Biochemist: The target is a PqqD family protein from Nocardiopsis, or possibly one domain of it. The site spans several strands, their loops and neighboring helices, and the binder is an antibody Fv.

Target: MNMVAYIPSESVKFVLQQDGGMLLDLSNGHFYGLNPTSALLWNALIGGTDPEELTENLSAETGADPQIVKADVTRLVQDLCERGLLSPEGE

Starting binder: VH: QVQLVQSGSELKKPGASVKVSCKASEYIFTNFILNWVKQAPGQGFEWMGWIYTEEGVATYAQGFTGRFVFSLDTSVSTAYLQISSLKAEDTATYYCANIQNFALQYWGQGTTVTVSS VL: DVVMTQTPPSLPVNPGEPASISCRSSQSLQSGFFPESVHWYLQKPGQSPQLLIYKVSDRFSGVPDRFSGSGSGTDFTLKISWVEAEDVGVYFCSQLSYSPITFGGGTKLEIK

This is the structural model for those sequences.
């Protein structure tokens, strides 16, 4: 269970796109495309929604199985952290 | 509709400089990923890097980190590519293009720079 | 850097016949949470490139439905179900899944 909020790296900017978004890492020039679902999740995470609350909200809105949604949110957060785009607050 | 209009073609001698402009119309210039792309005569495309217009931060591809400078004048919604110490190998058509839907969706018409002694 | 190997380099076709162009990436472009950013462009003689297909298979606005894209991972294909005279030009694939942006070498489509 992760009860800690997440923050974006200071060099990372979100740019809204017609069908999702992009993350730009201004420190190294890397960029990452986000599909519409991933873009919504990014904005919720950096807006202070913890992963557990995010899972509950997304499950309720989509009607998807909460355990599948939880696994997807967990993988997304892990991937973003491994890429240096996101970190737990207080680290 | 987004339109990118570039400055006219240039004939230069080795060692000179050139500054290519790319003006955006009907465009919110402050949240835009503007790319520069080189196409040597009869060849394919080589990505040179991009500038993020909201922050004015440029990133250059390897091979374009020296003589090439991206800049902006947001008051006229215009981006610039400056190439200094021109070499014969800089002879190419240079395009500005923005990323949308993860693609280089809107392209300028291109600016041909010819470097000849 | 991701290398995009495009084949064939030259594609002479009779009007009304199908055409197929292949791009192979040097590494898988599948990313799970990030769409496969493989795109196809046409550069008609004397013109700047125009987007045909984006995100592997999505047809850009105004592009005839005889153009289709497919593929995943490392193998991507552009198909023209029947070629018309206006299709003449050089076709390029590109990938934006990984920085830096890279392009295929191009396929010159000509009418026989």
């Amino acid at each position: 269970m992760n009860m800690v909020a997440y923050i974006p790296s200071e060099s990372v900017k979100f740019v809204l796109q017609q069908d999702g978004g992009m993350l730009l890492d201004l420190s190294n020039g890397h960029f990452y495309g986000l599909n519409p679902t991933s873009a919504l999740l990014w904005n919720a995470l950096i807006g202070g929604t913890d992963p557990e609350e995010l899972t509950e909200n997304l499950s309720a809105e989509t009607g998807a199985d909460p355990q599948i949604v939880k696994a997807d949110v967990t993988r997304l957060v892990q991937d973003l952290c491994e890429r240096g785009l996101l970190s737990p607050e207080g680290e | 509709q987004v339109q990118l209009v570039q400055s006219g073609s240039e004939l230069k001698k080795p060692g000179a400089s050139v500054k290519v402009s790319c003006k955006a119309s009907e465009y919110i210039f402050t949240n835009f990923i503007l790319n520069w792309v080189k196409q040597a005569p009869g060849q394919g495309f080589e990505w040179m890097g991009w500038i993020y217009t909201e922050e004015g931060v440029a990133t250059y591809a390897q091979g374009f980190t020296g003589r090439f400078v991206f800049s902006l004048d947001t008051s006229v919604s215009t981006a610039y590519l400056q190439i200094s110490s021109l070499k014969a190998e800089d002879t190419a058509t240079y395009y500005c293009a923005n990323i949308q839907n993860f693609a280089l969706q809107y392209w300028g018409q291109g600016t041909t720079v010819t470097v000849s002694s | 850097d991701v290398v995009m190997t495009q084949t064939p380099p030259s594609l002479p076709v009779n009007p009304g016949e199908p055409a197929s162009i292949s791009c192979r990436s040097s590494q898988s472009l599948q990313s799970g949470f990030f769409p496969e950013s493989v795109h196809w462009y046409l550069q008609k003689p004397g013109q700047s490139p125009q987007l045909l297909i984006y995100k592997v298979s999505d047809r850009f606005s105004g592009v005839p439905d005889r153009f289709s894209g497919s593929g995943s991972g490392t193998d991507f294909t552009l198909k023209i179900s029947w070629v018309e005279a206006e299709d003449v030009g050089v076709y390029f694939c590109s990938q934006l899944s990984y920085s830096p942006i890279t392009f295929g070498g191009g396929t010159k489509l000509e009418i026989k």

Structural biologist: The structures and effects here are computed by a model, so real binding may differ. H: and L: mark the binder's heavy and light chains, each numbered sequentially, and unprefixed residues are the target's. The best design so far is the template.

Biochemist: The first mutant has I to F at position H:33, W to H at H:50 and Q to E at H:100. H:I33 touches V15, M22 and L24; H:W50 covers L24 and L26 and hydrogen-bonds to G29; H:Q100 grazes Q17 and Q18. Is it worth synthesizing?

Structural biologist: No, it is predicted to bind far worse, and the model cannot place it reliably. Reshaping the hydrophobic contact around L24 may be responsible.

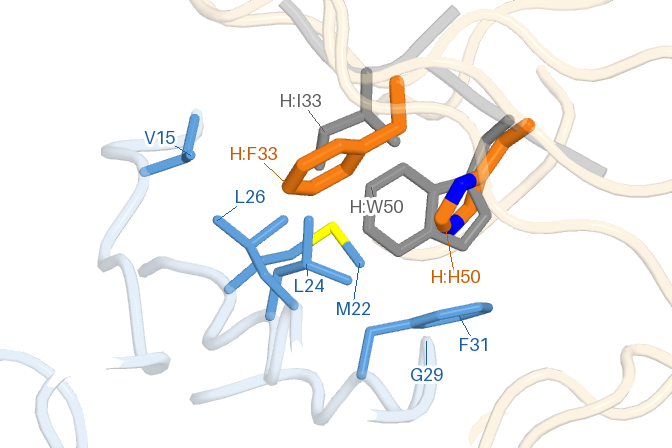
The H:33 and H:50 substitutions near V15, L24 and G29, with old side chains gray, new ones orange and target residues blue. These views use one predicted model apiece and draw its polar contacts as dashes; the description keeps to bonds found in a majority of the models.

Biochemist: What happens to affinity with E to L at H:55, Q to E at H:100 and I to V at L:101? H:E55 salt-bridges K13 and touches L26, while L:I101 meets F31.

Structural biologist: Predicted affinity holds steady. Leucine still touches K13, valine keeps F31, and H:E100 hydrogen-bonds to Q18's backbone. The salt bridge may be dispensable, or its loss offset.

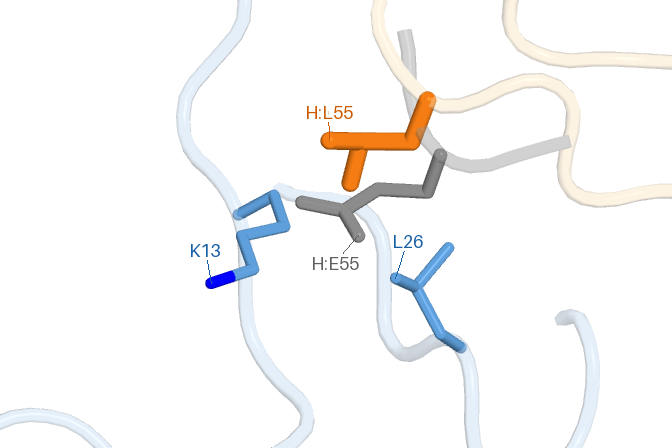
E to L at H:55, beside K13 and L26.

Biochemist: H:Y52 lies against K13, V15, L24 and L26, and H:V57 against L26. What do Y to G at H:52 and V to I at H:57 do?

Structural biologist: They lower predicted affinity sharply, leaving no dependable model of the complex. Glycine probably leaves a hole where the ring covered the strands.

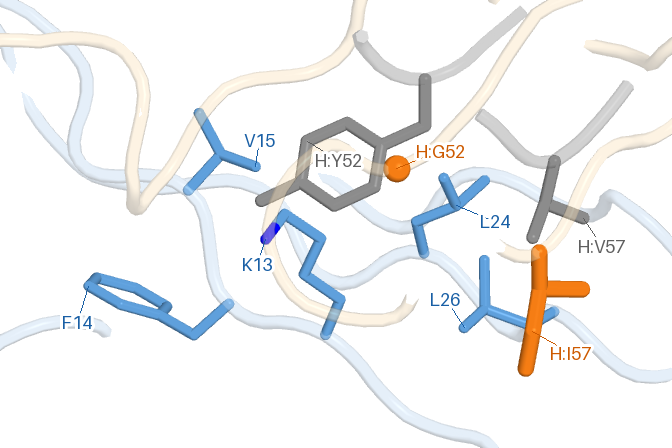
The H:52 and H:57 substitutions, near K13, V15, L24 and L26.

Biochemist: Would S to N at both L:97 and L:99, with I to V at L:101, improve our hit? L:S97 has no lasting contact, L:S99 touches H30, and L:I101 touches F31.

Structural biologist: Yes, a predicted improvement, and this becomes the template. L:N99 keeps H30 and hydrogen-bonds to the backbone of N28 and G29, plausibly explaining the gain. L:N97 stays clear of the target, and L:V101 only brushes F31.

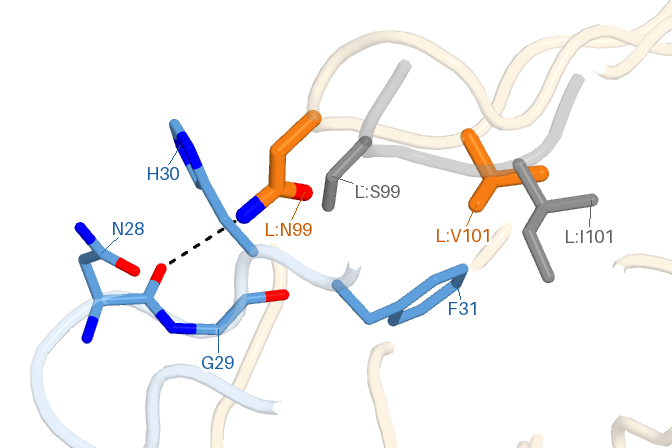
The L:99 and L:101 substitutions, near N28, G29, H30 and F31.

Biochemist: Take E to R at H:55, F to L at L:33 and N to K at L:99. That alters the K13 salt bridge, a ring against R75 and L76, and those new hydrogen bonds. The effect?

Structural biologist: Negative, strongly so in the prediction, with no trustworthy placement. Arginine might repel K13, leucine covers less helix, and lysine cannot mimic an amide; any could contribute.

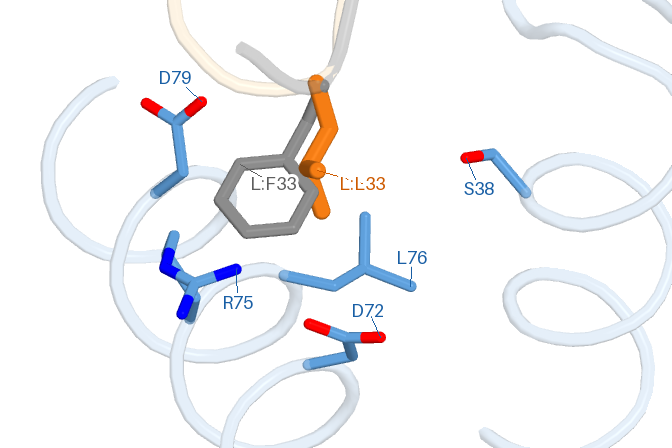
F to L at L:33, near R75, L76 and D79.

Biochemist: Is Y to M at H:52, F to H at H:102 and N to A at L:99 worth making? Besides the tyrosine and asparagine contacts, it changes a ring touching M22, G33 and L34.

Structural biologist: No, it is predicted to bind more weakly. Histidine hydrogen-bonds to G21's backbone, but methionine misses V15 and L26, and alanine loses the N28 and G29 bonds. Those losses likely outweigh the gain.

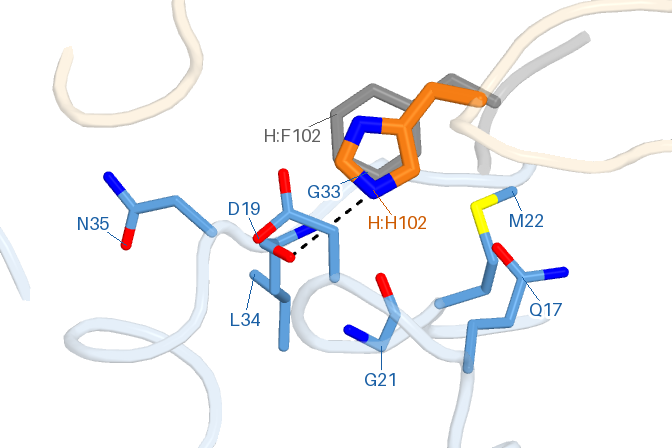
F to H at H:102, near G21, M22 and G33.

Biochemist: What happens with Y to M at H:52 and N to L at L:99, again replacing the ring over the strands and the amide at G29?

Structural biologist: Predicted affinity falls steeply, and the binding geometry becomes uncertain. Leucine may crowd backbone groups it cannot hydrogen-bond with, compounding the missing ring.

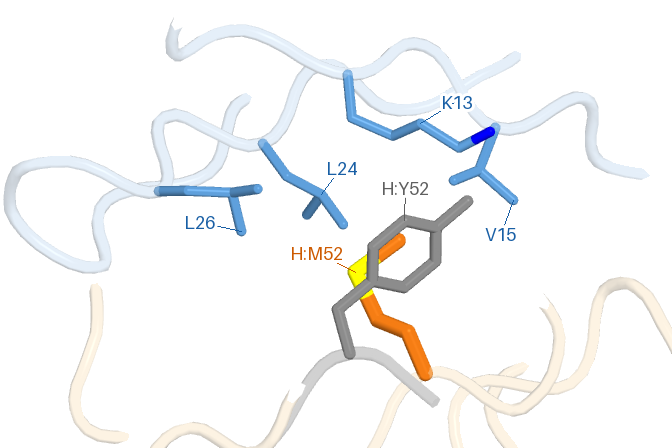
Y to M at H:52, near K13, V15, L24 and L26.

Biochemist: H:I99 touches F31, and its backbone hydrogen-bonds to Q17. What does I to P there do?

Structural biologist: It lowers predicted affinity. Proline touches M22 and F31 but loses that bond, while H:W50 slips off L24 and F31, and H:Y52 off K13. Its rigid ring probably shifts how the heavy chain sits.

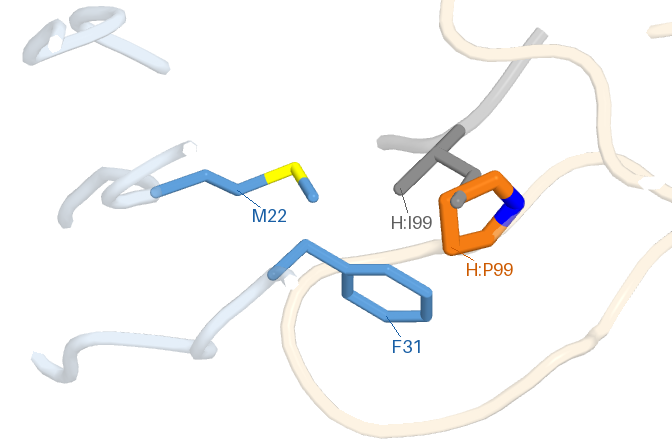
I to P at H:99, beside M22 and F31.

Biochemist: Neither L:G32 nor L:S37 holds a steady contact. Would G to E at L:32 with S to M at L:37 improve on the template?

Structural biologist: Yes, the model favors it, and both carry forward. Glutamate salt-bridges R75, despite lying near the like-charged D72, and methionine reaches F31. Either new contact could explain the gain.

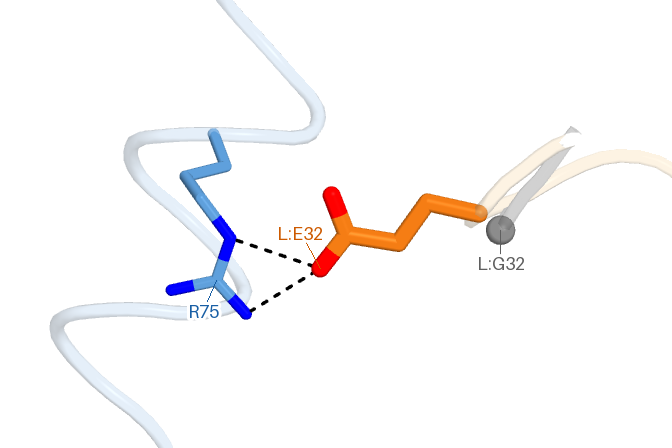
G to E at L:32, beside R75.

Biochemist: What about F to W at L:34 with N to S at L:99? The phenylalanine rests against Y32, L34 and R83; the asparagine bonds to G29.

Structural biologist: Negative, the model predicts. Tryptophan adds G33, L80 and a hydrogen bond to D79, but serine retains only H30. The lost G29 bond may be the cost, or the larger ring may fit poorly.

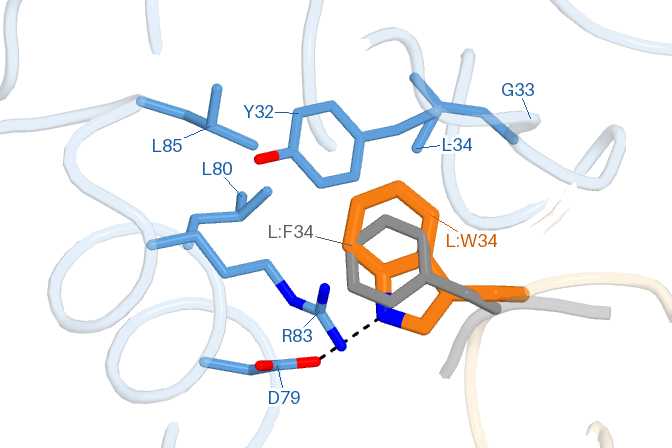
F to W at L:34, near Y32, D79, L80 and R83.

Biochemist: Is E to L at H:55 with Q to E at H:100 worth synthesizing on this template? The old residues salt-bridge K13 and skim Q17 and Q18, respectively.

Structural biologist: Probably not; predicted binding looks unchanged. Leucine again touches K13 and glutamate bonds to Q18's backbone. Perhaps solvent exposure makes these polar contacts worth little.

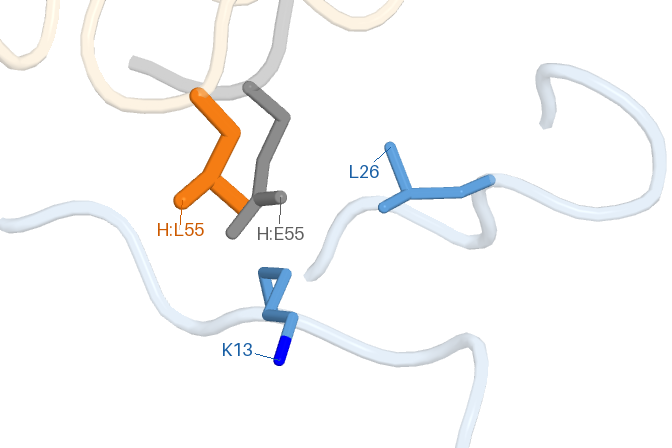
E to L at H:55, with K13 and L26.

Biochemist: What happens when Q to E at H:100, near Q17 and Q18, accompanies F to Y at H:102, against M22, G33 and L34?

Structural biologist: Computed affinity stays level. Tyrosine hydrogen-bonds to Q17, G21 and L34, while glutamate just grazes Q17. The new bonds may only repay the cost of shedding water.

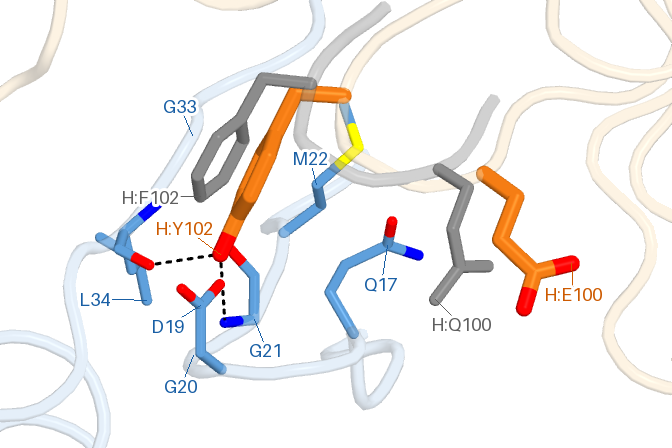
The H:100 and H:102 substitutions, near Q17, G21, M22 and L34.

Biochemist: What do V to M at H:57, which touches L26, and I to L at H:99, which touches F31, do to affinity?

Structural biologist: Nothing meaningful is predicted. Each keeps its partner, although H:Y52 loses L26. Both positions seem to tolerate another flexible hydrophobic residue.

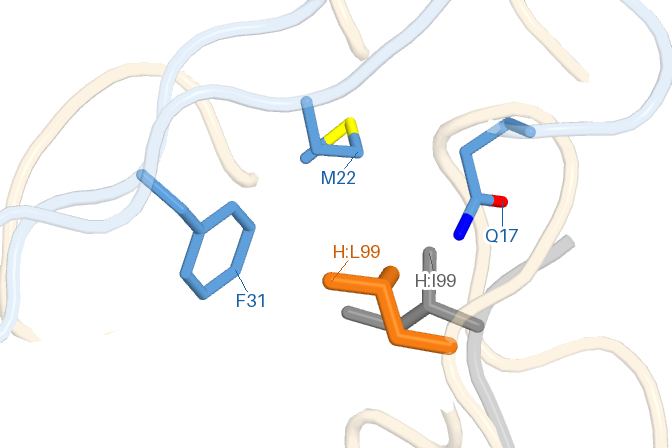
I to L at H:99, near Q17, M22 and F31.

Biochemist: L:P35 touches G33. Would P to V there improve our hit?

Structural biologist: Yes, predicted binding improves, making this the template. Valine forms a backbone-to-backbone hydrogen bond with G33 and also contacts L34 and N35. Proline lacks a backbone NH, so supplying one probably helps.

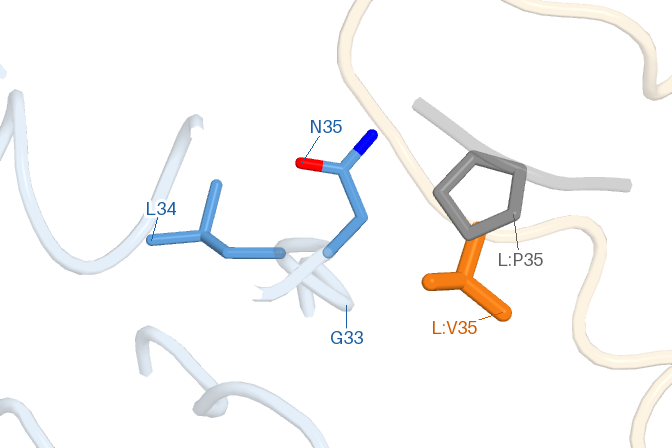
P to V at L:35, beside G33, L34 and N35.

Biochemist: And the effect of E to L at H:55 alone, where glutamate salt-bridges K13 and touches L26?

Structural biologist: Neutral, by prediction. Leucine keeps only its contact with K13, suggesting the salt bridge adds little.

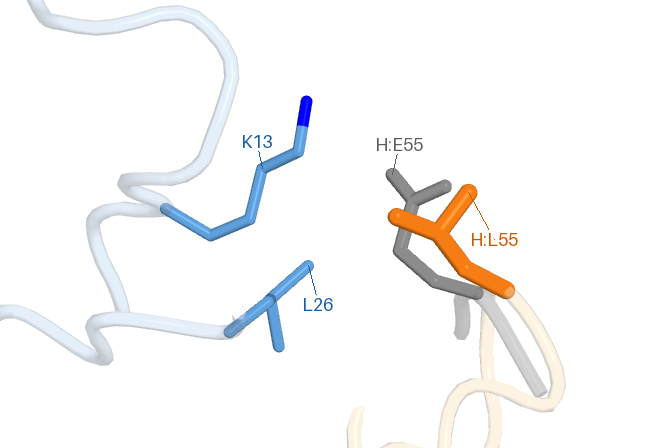
E to L at H:55, next to K13 and L26.

Biochemist: Which design is best overall?

Structural biologist: The template carrying L:E32, L:V35, L:M37, L:N97, L:N99 and L:V101, with its heavy chain unchanged. It is confidently modelled and predicted to bind far better than the start.

Its sequence: VH: QVQLVQSGSELKKPGASVKVSCKASEYIFTNFILNWVKQAPGQGFEWMGWIYTEEGVATYAQGFTGRFVFSLDTSVSTAYLQISSLKAEDTATYYCANIQNFALQYWGQGTTVTVSS VL: DVVMTQTPPSLPVNPGEPASISCRSSQSLQSEFFVEMVHWYLQKPGQSPQLLIYKVSDRFSGVPDRFSGSGSGTDFTLKISWVEAEDVGVYFCSQLNYNPVTFGGGTKLEIK

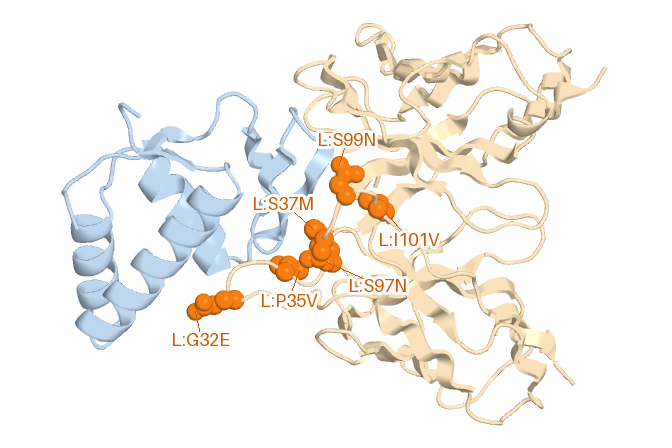
The final complex, target pale blue and binder pale orange, with changed side chains as orange spheres.

Biochemist: So what does this target want?

Structural biologist: The predictions favor hydrophobic cover over V15, L24, L26 and F31, from H:I33, H:W50 and H:Y52, with a flexible aliphatic residue at H:99 and phenylalanine or tyrosine at H:102. On the light chain, they favor phenylalanines at L:33 and L:34 against the helix bearing R75 and R83, an acid at L:32 for R75, and methionine at L:37 for F31. The target's exposed backbone appears to reward partners: valine at L:35 for G33, and asparagine at L:99 for N28 and G29.

They argue against proline at H:99 or L:35 and, less cleanly because substitutions came together, against losing the rings at H:50, H:52 and L:33 or the amide at L:99. Extra hydrogen bonds from H:100 and H:102 bring no predicted gain, and H:55 need not be acidic.